The target is 30S ribosomal protein S9 from a Micrarchaeota archaeon.

Target sequence: MAKKPKVALARGKRKEAIARASVKSGKGRITINGRDWKVYFPDPHFQLYLQDILDIIGKKLNKVDITINVKGGGPVGQLQAVRTAIARGVVEYFGDESLEQQFDQYDKFVLTEDSRRVEPKKDRQKKARAKYQKSYR

Starting nanobody binder, numbered sequentially along the chain: EVQLVESGGGLVQPGGSLRLSCAASGYTGRFLIMGWYRQAPGKGREFVAAITIAGFTKYADSVKGRFTISRDNSKNTVYLQMNSLRAEDTAVYYCAASEPGSGEFAYWGQGTQVTVSS

Predicted starting complex, target first:
Amino acid sequence: MAKKPKVALARGKRKEAIARASVKSGKGRITINGRDWKVYFPDPHFQLYLQDILDIIGKKLNKVDITINVKGGGPVGQLQAVRTAIARGVVEYFGDESLEQQFDQYDKFVLTEDSRRVEPKKDRQKKARAKYQKSYR
Amino acid sequence: EVQLVESGGGLVQPGGSLRLSCAASGYTGRFLIMGWYRQAPGKGREFVAAITIAGFTKYADSVKGRFTISRDNSKNTVYLQMNSLRAEDTAVYYCAASEPGSGEFAYWGQGTQVTVSS
């Protein structure tokens, strides 16, 4: 019996944009809606915004193929959703707590799927902005 | 209020060098990505270079090897060292910045003129 194929599935969501990533053994191919990720997001700024998490993943990226389907929202929302889906999928695929911590230290919004989730108003006197913390439930 | 202010532009001969600076004020955090765009007369704004808070960079093909972007995170300041300048580099250069969690540049400077002419 061949070794079991491992596939990690993960979701990223921003407003109406939903991205679903499938991470499996491979050689570093990343596709979005059937296209290479740089073709899907040709804007250099968008590419840099994704590339930062790919660089954090580092050499492990060469051991997987990541297939993403994204729908809904606008281009910025989709970019954010795809970014989260990739990061979550890779963390799950490798079971890598150290990588998860590196993402959180770099940009706390990488692994958070819904920074705009409705939460009870607390009269915190400030409509949060800058340092958005994990305050949920 | 957040302001980005560019400096270091000017008139230079072909083959010369300039160093642009862009300092941010009014922002208490640190920008995730800072970058440079340029716009020549009668043309659209085009990407030049950008750098993340971790130091990862991206350059337009037209400037790769000639321009170097860097940043000082403690001062929320980004620099563009421009070497081997050509007439085609003539443009207004704009600084741009993006907050953590944002996928777009929300803040822009007013621009600094770079003119390369013999």

All structures and binding outcomes here are computed predictions, not measurements.

## Design 1

What is the expected outcome of G103->N in the binder's CDR3, relative to the starting sequence?

Binding is likely much impaired. The backbone of G103 hydrogen-bonds to target H45, but with asparagine no reliable pose emerges. The added side chain may be hard to accommodate here. The starting sequence remains the parent sequence, the best so far.

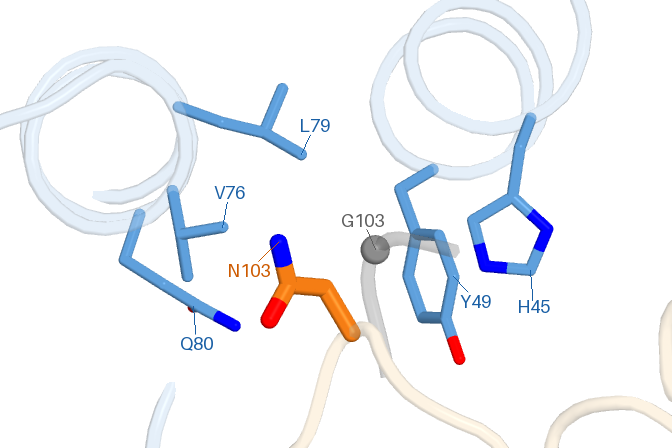
G103->N near target H45, Y49, V76, L79 and Q80, with the old side chain gray, the new one orange and target residues blue. Dashes in these pictures mark polar contacts in a single prediction; only those that persist from model to model count as bonds in the text.

## Design 2

What is the predicted binding outcome of A50->V/F56->R in CDR2?

A large reduction. In the parent sequence, A50 only grazes target L48, while F56 rests against target L48, Q51 and D55. The variant cannot be placed with confidence. Losing the aromatic ring may matter, but the two effects cannot be separated. Neither substitution is kept.

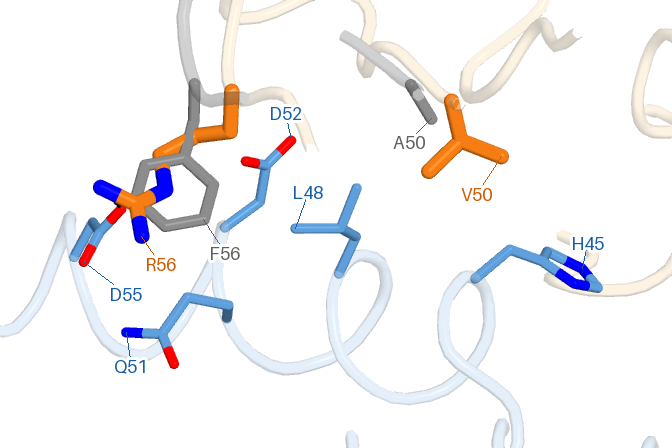
A50->V/F56->R with target H45, L48, Q51, D52 and D55.

## Design 3

How is the T52->S/F105->W variant modelled to bind, compared with the parent sequence?

Far more tightly. In CDR2, T52 packs against target L48 and D52, whereas the smaller serine hydrogen-bonds to that aspartate. In CDR3, tryptophan keeps the phenylalanine's packing on target H45 and adds a hydrogen bond, which its ring NH makes possible. Either new bond could contribute, and both substitutions carry forward.

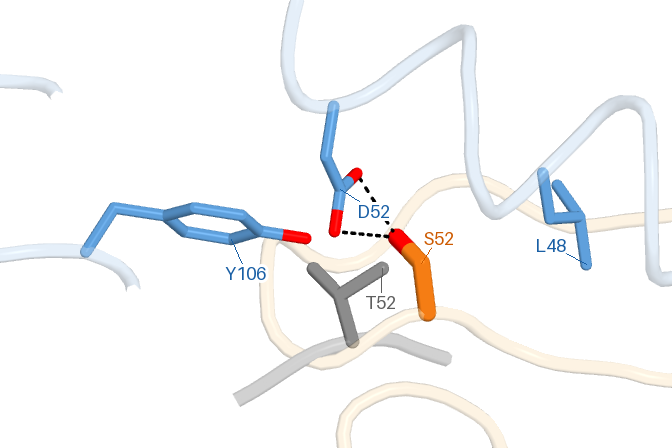
T52->S with target L48, D52 and Y106.

## Design 4

Is the A50->F/I53->V variant predicted to lose affinity?

Yes, predicted affinity falls. Where alanine only brushed target L48, F50 reaches target P44 and H45. V53, also in CDR2, lies against target Y106 as isoleucine did. Other contacts appear, but binder G101 loses its backbone hydrogen bond to target Q80. Extra contacts evidently need not mean a better fit, and the parent sequence stays.

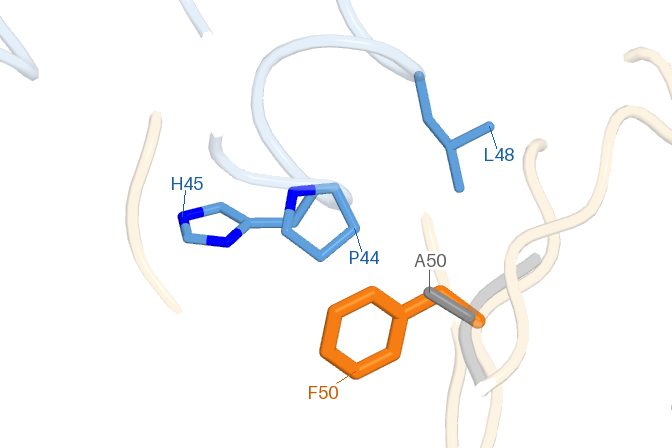
A50->F with target P44, H45 and L48.

## Design 5

What is the computed consequence of S52->M/G101->N for binding?

Decline, and a steep one. Methionine replaces the serine's hydrogen bond to target D52 with packing on target L48, Y49 and D52. In CDR3, N101 keeps the glycine's backbone bond to target Q80 but not the one to Y49. The binder shifts, and its I33, I53 and F56 lose contact with target L48, Y106 and Q51, respectively. Added bulk at either site may be responsible, and both substitutions are dropped.

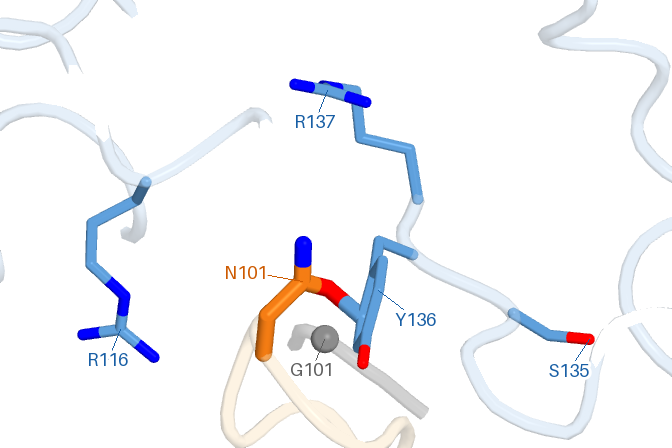
G101->N, with the old binder laid onto the new pose and target R116, S135, Y136 and R137 drawn.

## Design 6

Is the L32->T/I51->V variant expected to bind more tightly than the parent sequence?

No, less tightly. L32 in CDR1 leans on target Y49, while the shorter, polar threonine only skims target D52 and Y106. Position 51 in CDR2 hardly touches target L48 with either residue. The pose moves and picks up other contacts. Lost hydrophobic packing at 32 is a plausible cause, though not an isolated one. The parent sequence is unchanged.

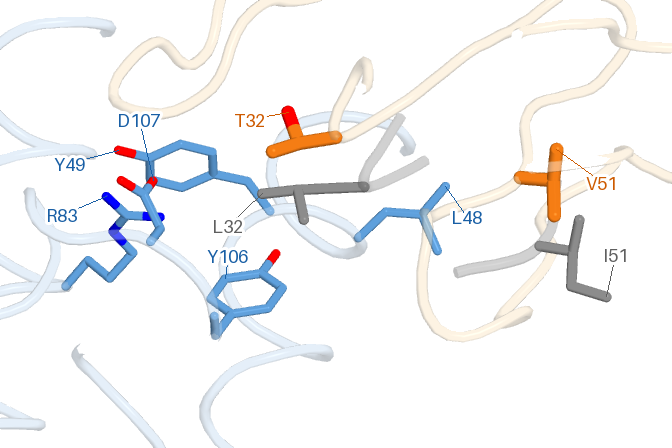
L32->T/I51->V with target L48, Y49, R83, Y106 and D107.

## Design 7

What is the expected outcome of F56->K/G103->N relative to the parent sequence?

Binding is likely impaired. K56 forms a salt bridge with target D55 but gives up the ring's packing on target Q51. Where G103 now makes only glancing contacts, asparagine packs against target Y49, V76 and L79 and hydrogen-bonds to H45 and Q80. Meanwhile, binder G101 trades its bond to target Q80 for one to D107, and binder W105 loses its bond to target H45. Asparagine may displace its neighbors' interactions, consistent with its poor showing alone. Neither substitution is kept.

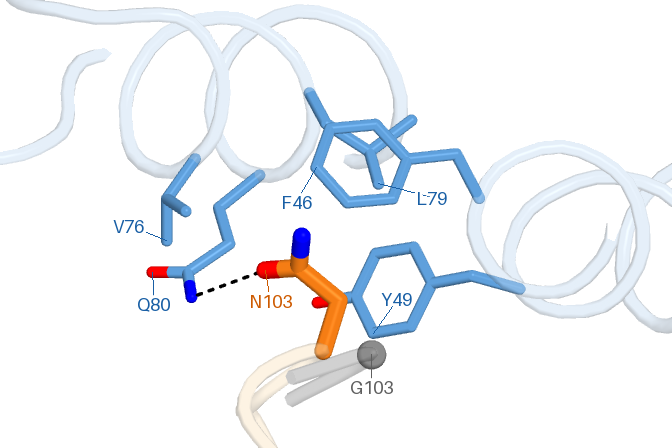
G103->N with target F46, Y49, V76, L79 and Q80.

## Design 8

What is the predicted binding outcome of K58->I in CDR2?

A reduction. Isoleucine preserves the packing on target P44 and L48 and removes a positive charge near target K38. However, it cannot make the lysine's hydrogen bond to target Q47, and the pose shifts. That bond seems to be worth more than relief from the repulsion, so K58 stays.

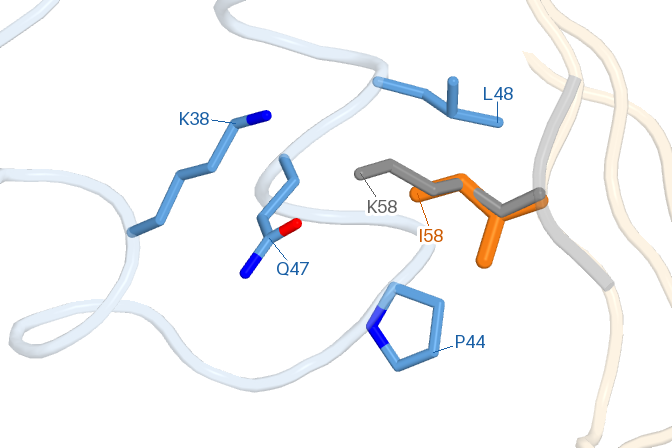
K58->I with target K38, P44, Q47 and L48.

## Design 9

How is the I53->H variant modelled to bind, compared with the parent sequence?

About as tightly. The isoleucine's packing on target Y106 disappears, while in a shifted pose the backbones of binder H53 and A54 hydrogen-bond to target D52. Gain and loss may cancel, and the parent sequence retains I53.

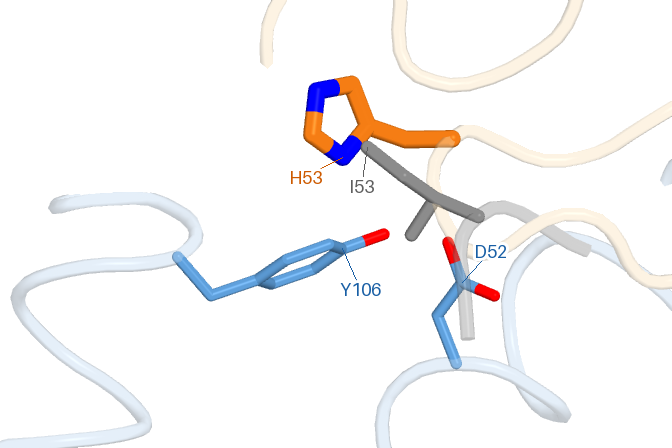
I53->H with target D52 and Y106.

## Design 10

Is the I53->L variant predicted to lose affinity?

No, it is predicted to gain affinity. Leucine keeps the packing on target Y106, and the backbones at binder positions 53 and 54 bond to target D52 as well. Binder S52 also settles against target L48, and binder R30 bonds to the backbone of target Q105. Leucine seems to combine what isoleucine and histidine offer separately, perhaps because it branches farther from the backbone than isoleucine. L53 joins the parent sequence.

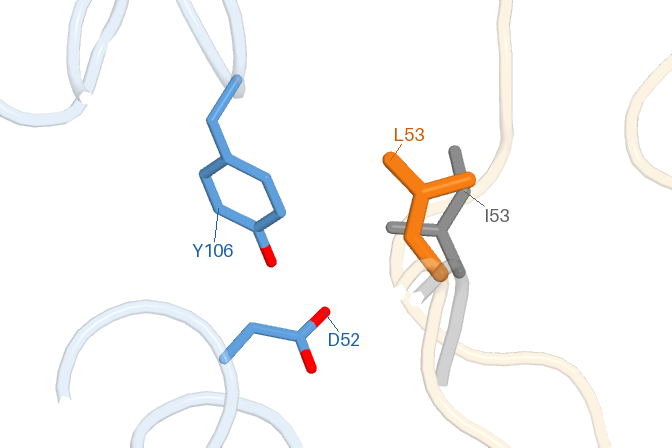
I53->L with target D52 and Y106.

## Design 11

What is the computed consequence of S52->Y for binding?

Decline, by a wide margin. Serine fits against target L48 while hydrogen-bonding to target D52, but tyrosine yields no trustworthy pose. Together with the threonine and methionine variants, this suggests a tight space suited to a small hydroxyl side chain. S52 stays.

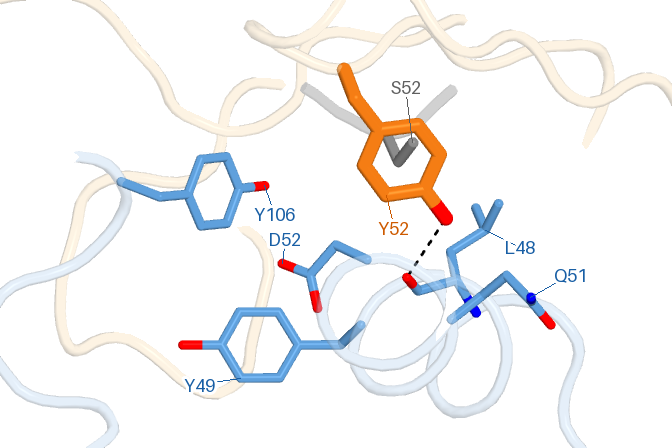
S52->Y with target L48, Y49, Q51, D52 and Y106.

## Design 12

Is the L32->F variant expected to bind more tightly than the parent sequence?

No, less tightly. Leucine now contacts target Y49, Y106 and D107, whereas phenylalanine holds only D107. Binder R30 also loses its bond to target Q105. A rigid ring probably fits beside the two tyrosines less well than leucine, which is retained.

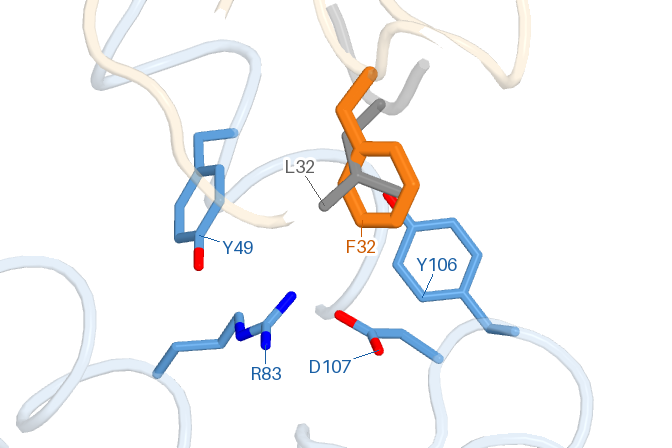
L32->F with target Y49, R83, Y106 and D107.

## Design 13

What is the expected outcome of A54->R/E99->R relative to the parent sequence?

Binding is likely improved. R54 in CDR2 keeps the alanine's backbone bond to target D52, lays its long side chain against target D52, I56 and Y106, and forms a salt bridge with D55. Position 99 in CDR3 has no lasting target contact before or after. Binder I33 gains packing on target Y49, while binder R30 loses its bond to target Q105 and binder K58 its packing on target Q47. The contacts point to R54, but a charge effect from R99 cannot be excluded. Both carry forward.

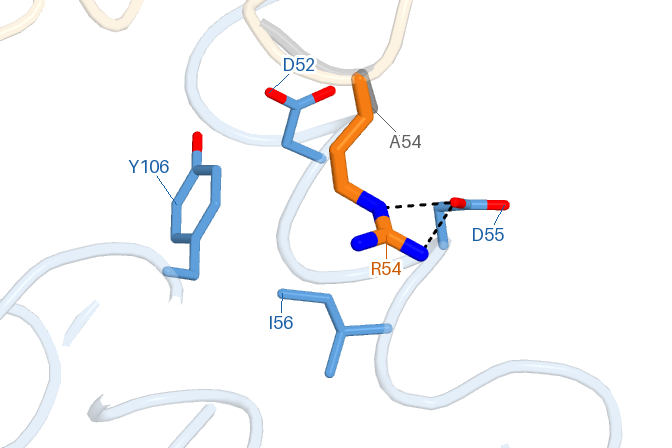
A54->R with target D52, D55, I56 and Y106.

## Design 14

What is the predicted binding outcome of R54->I/T57->E in CDR2?

No meaningful shift. I54 lacks the salt bridge but keeps the backbone bond to target D52 and packs against target D52, D55, I56 and Y106. Position 57 only brushes target L48 either way. Covering this patch may matter more than pairing charges, although the second substitution clouds the comparison. The parent sequence stands.

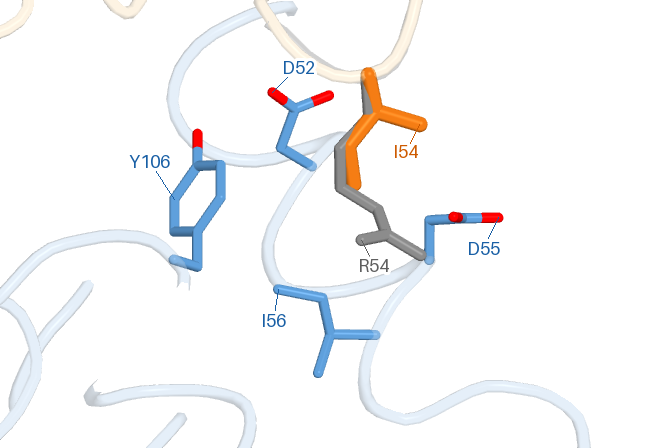
R54->I with target D52, D55, I56 and Y106.

## Design 15

How is the L32->F/W105->N variant modelled to bind, compared with the parent sequence?

Far more weakly. F32 touches target Y106 and D107 but loses the leucine's contact with Y49. N105 scarcely reaches target H45, which tryptophan both packs against and hydrogen-bonds to. New contacts from binder R30 and I33 do not compensate. L32->F alone cost less in an earlier parent sequence, so losing the tryptophan probably deepens the drop. Neither substitution is kept.

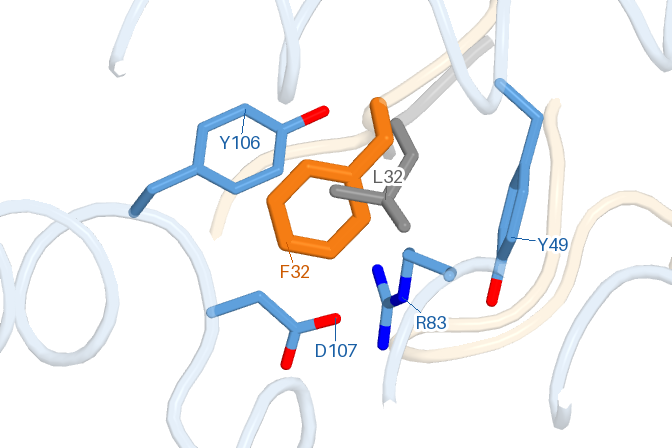
L32->F with target Y49, R83, Y106 and D107.

## What the predictions favor

Design 13 is the best overall and is predicted to bind far better than the start, with a confidently modelled interface. It carries T52->S/I53->L/A54->R/E99->R/F105->W.

Final sequence: EVQLVESGGGLVQPGGSLRLSCAASGYTGRFLIMGWYRQAPGKGREFVAAISLRGFTKYADSVKGRFTISRDNSKNTVYLQMNSLRAEDTAVYYCAASRPGSGEWAYWGQGTQVTVSS

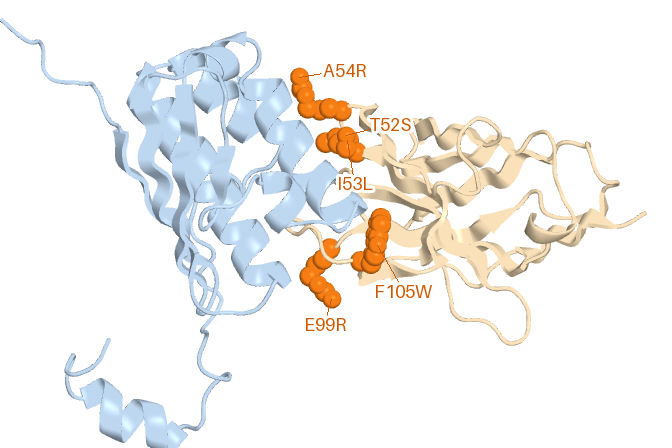
The whole final complex, with the target pale blue, the binder pale orange and side chains that differ from the start as orange spheres.

The predictions favor a CDR2 fitted closely to the target's helical stretch from P44 to I56. They favor a small serine at binder position 52 to bond to target D52, and leucine at 53 to pack on target Y106 while its backbone also reaches D52. Position 54 suits a side chain that covers target I56 and Y106, either arginine or apparently isoleucine. Phenylalanine at 56 rests on target Q51 and D55, and lysine at 58 supplies a bond to target Q47.

Outside CDR2, the favored binder has leucine at 32 against target Y49, Y106 and D107, and tryptophan at 105 against target H45. It retains glycine at 103 and at 101, whose backbone bonds to target Y49, Q80 and R83. Binder I33, F47 and E104 add packing but are never varied.

The clearest substitutions to avoid are tyrosine at 52, asparagine at 103, phenylalanine at 32 and isoleucine at 58. Larger residues at 50, positive charges at 56, threonine at 32 and asparagine at 101 or 105 also fare poorly in the predictions, but appear only in paired substitutions.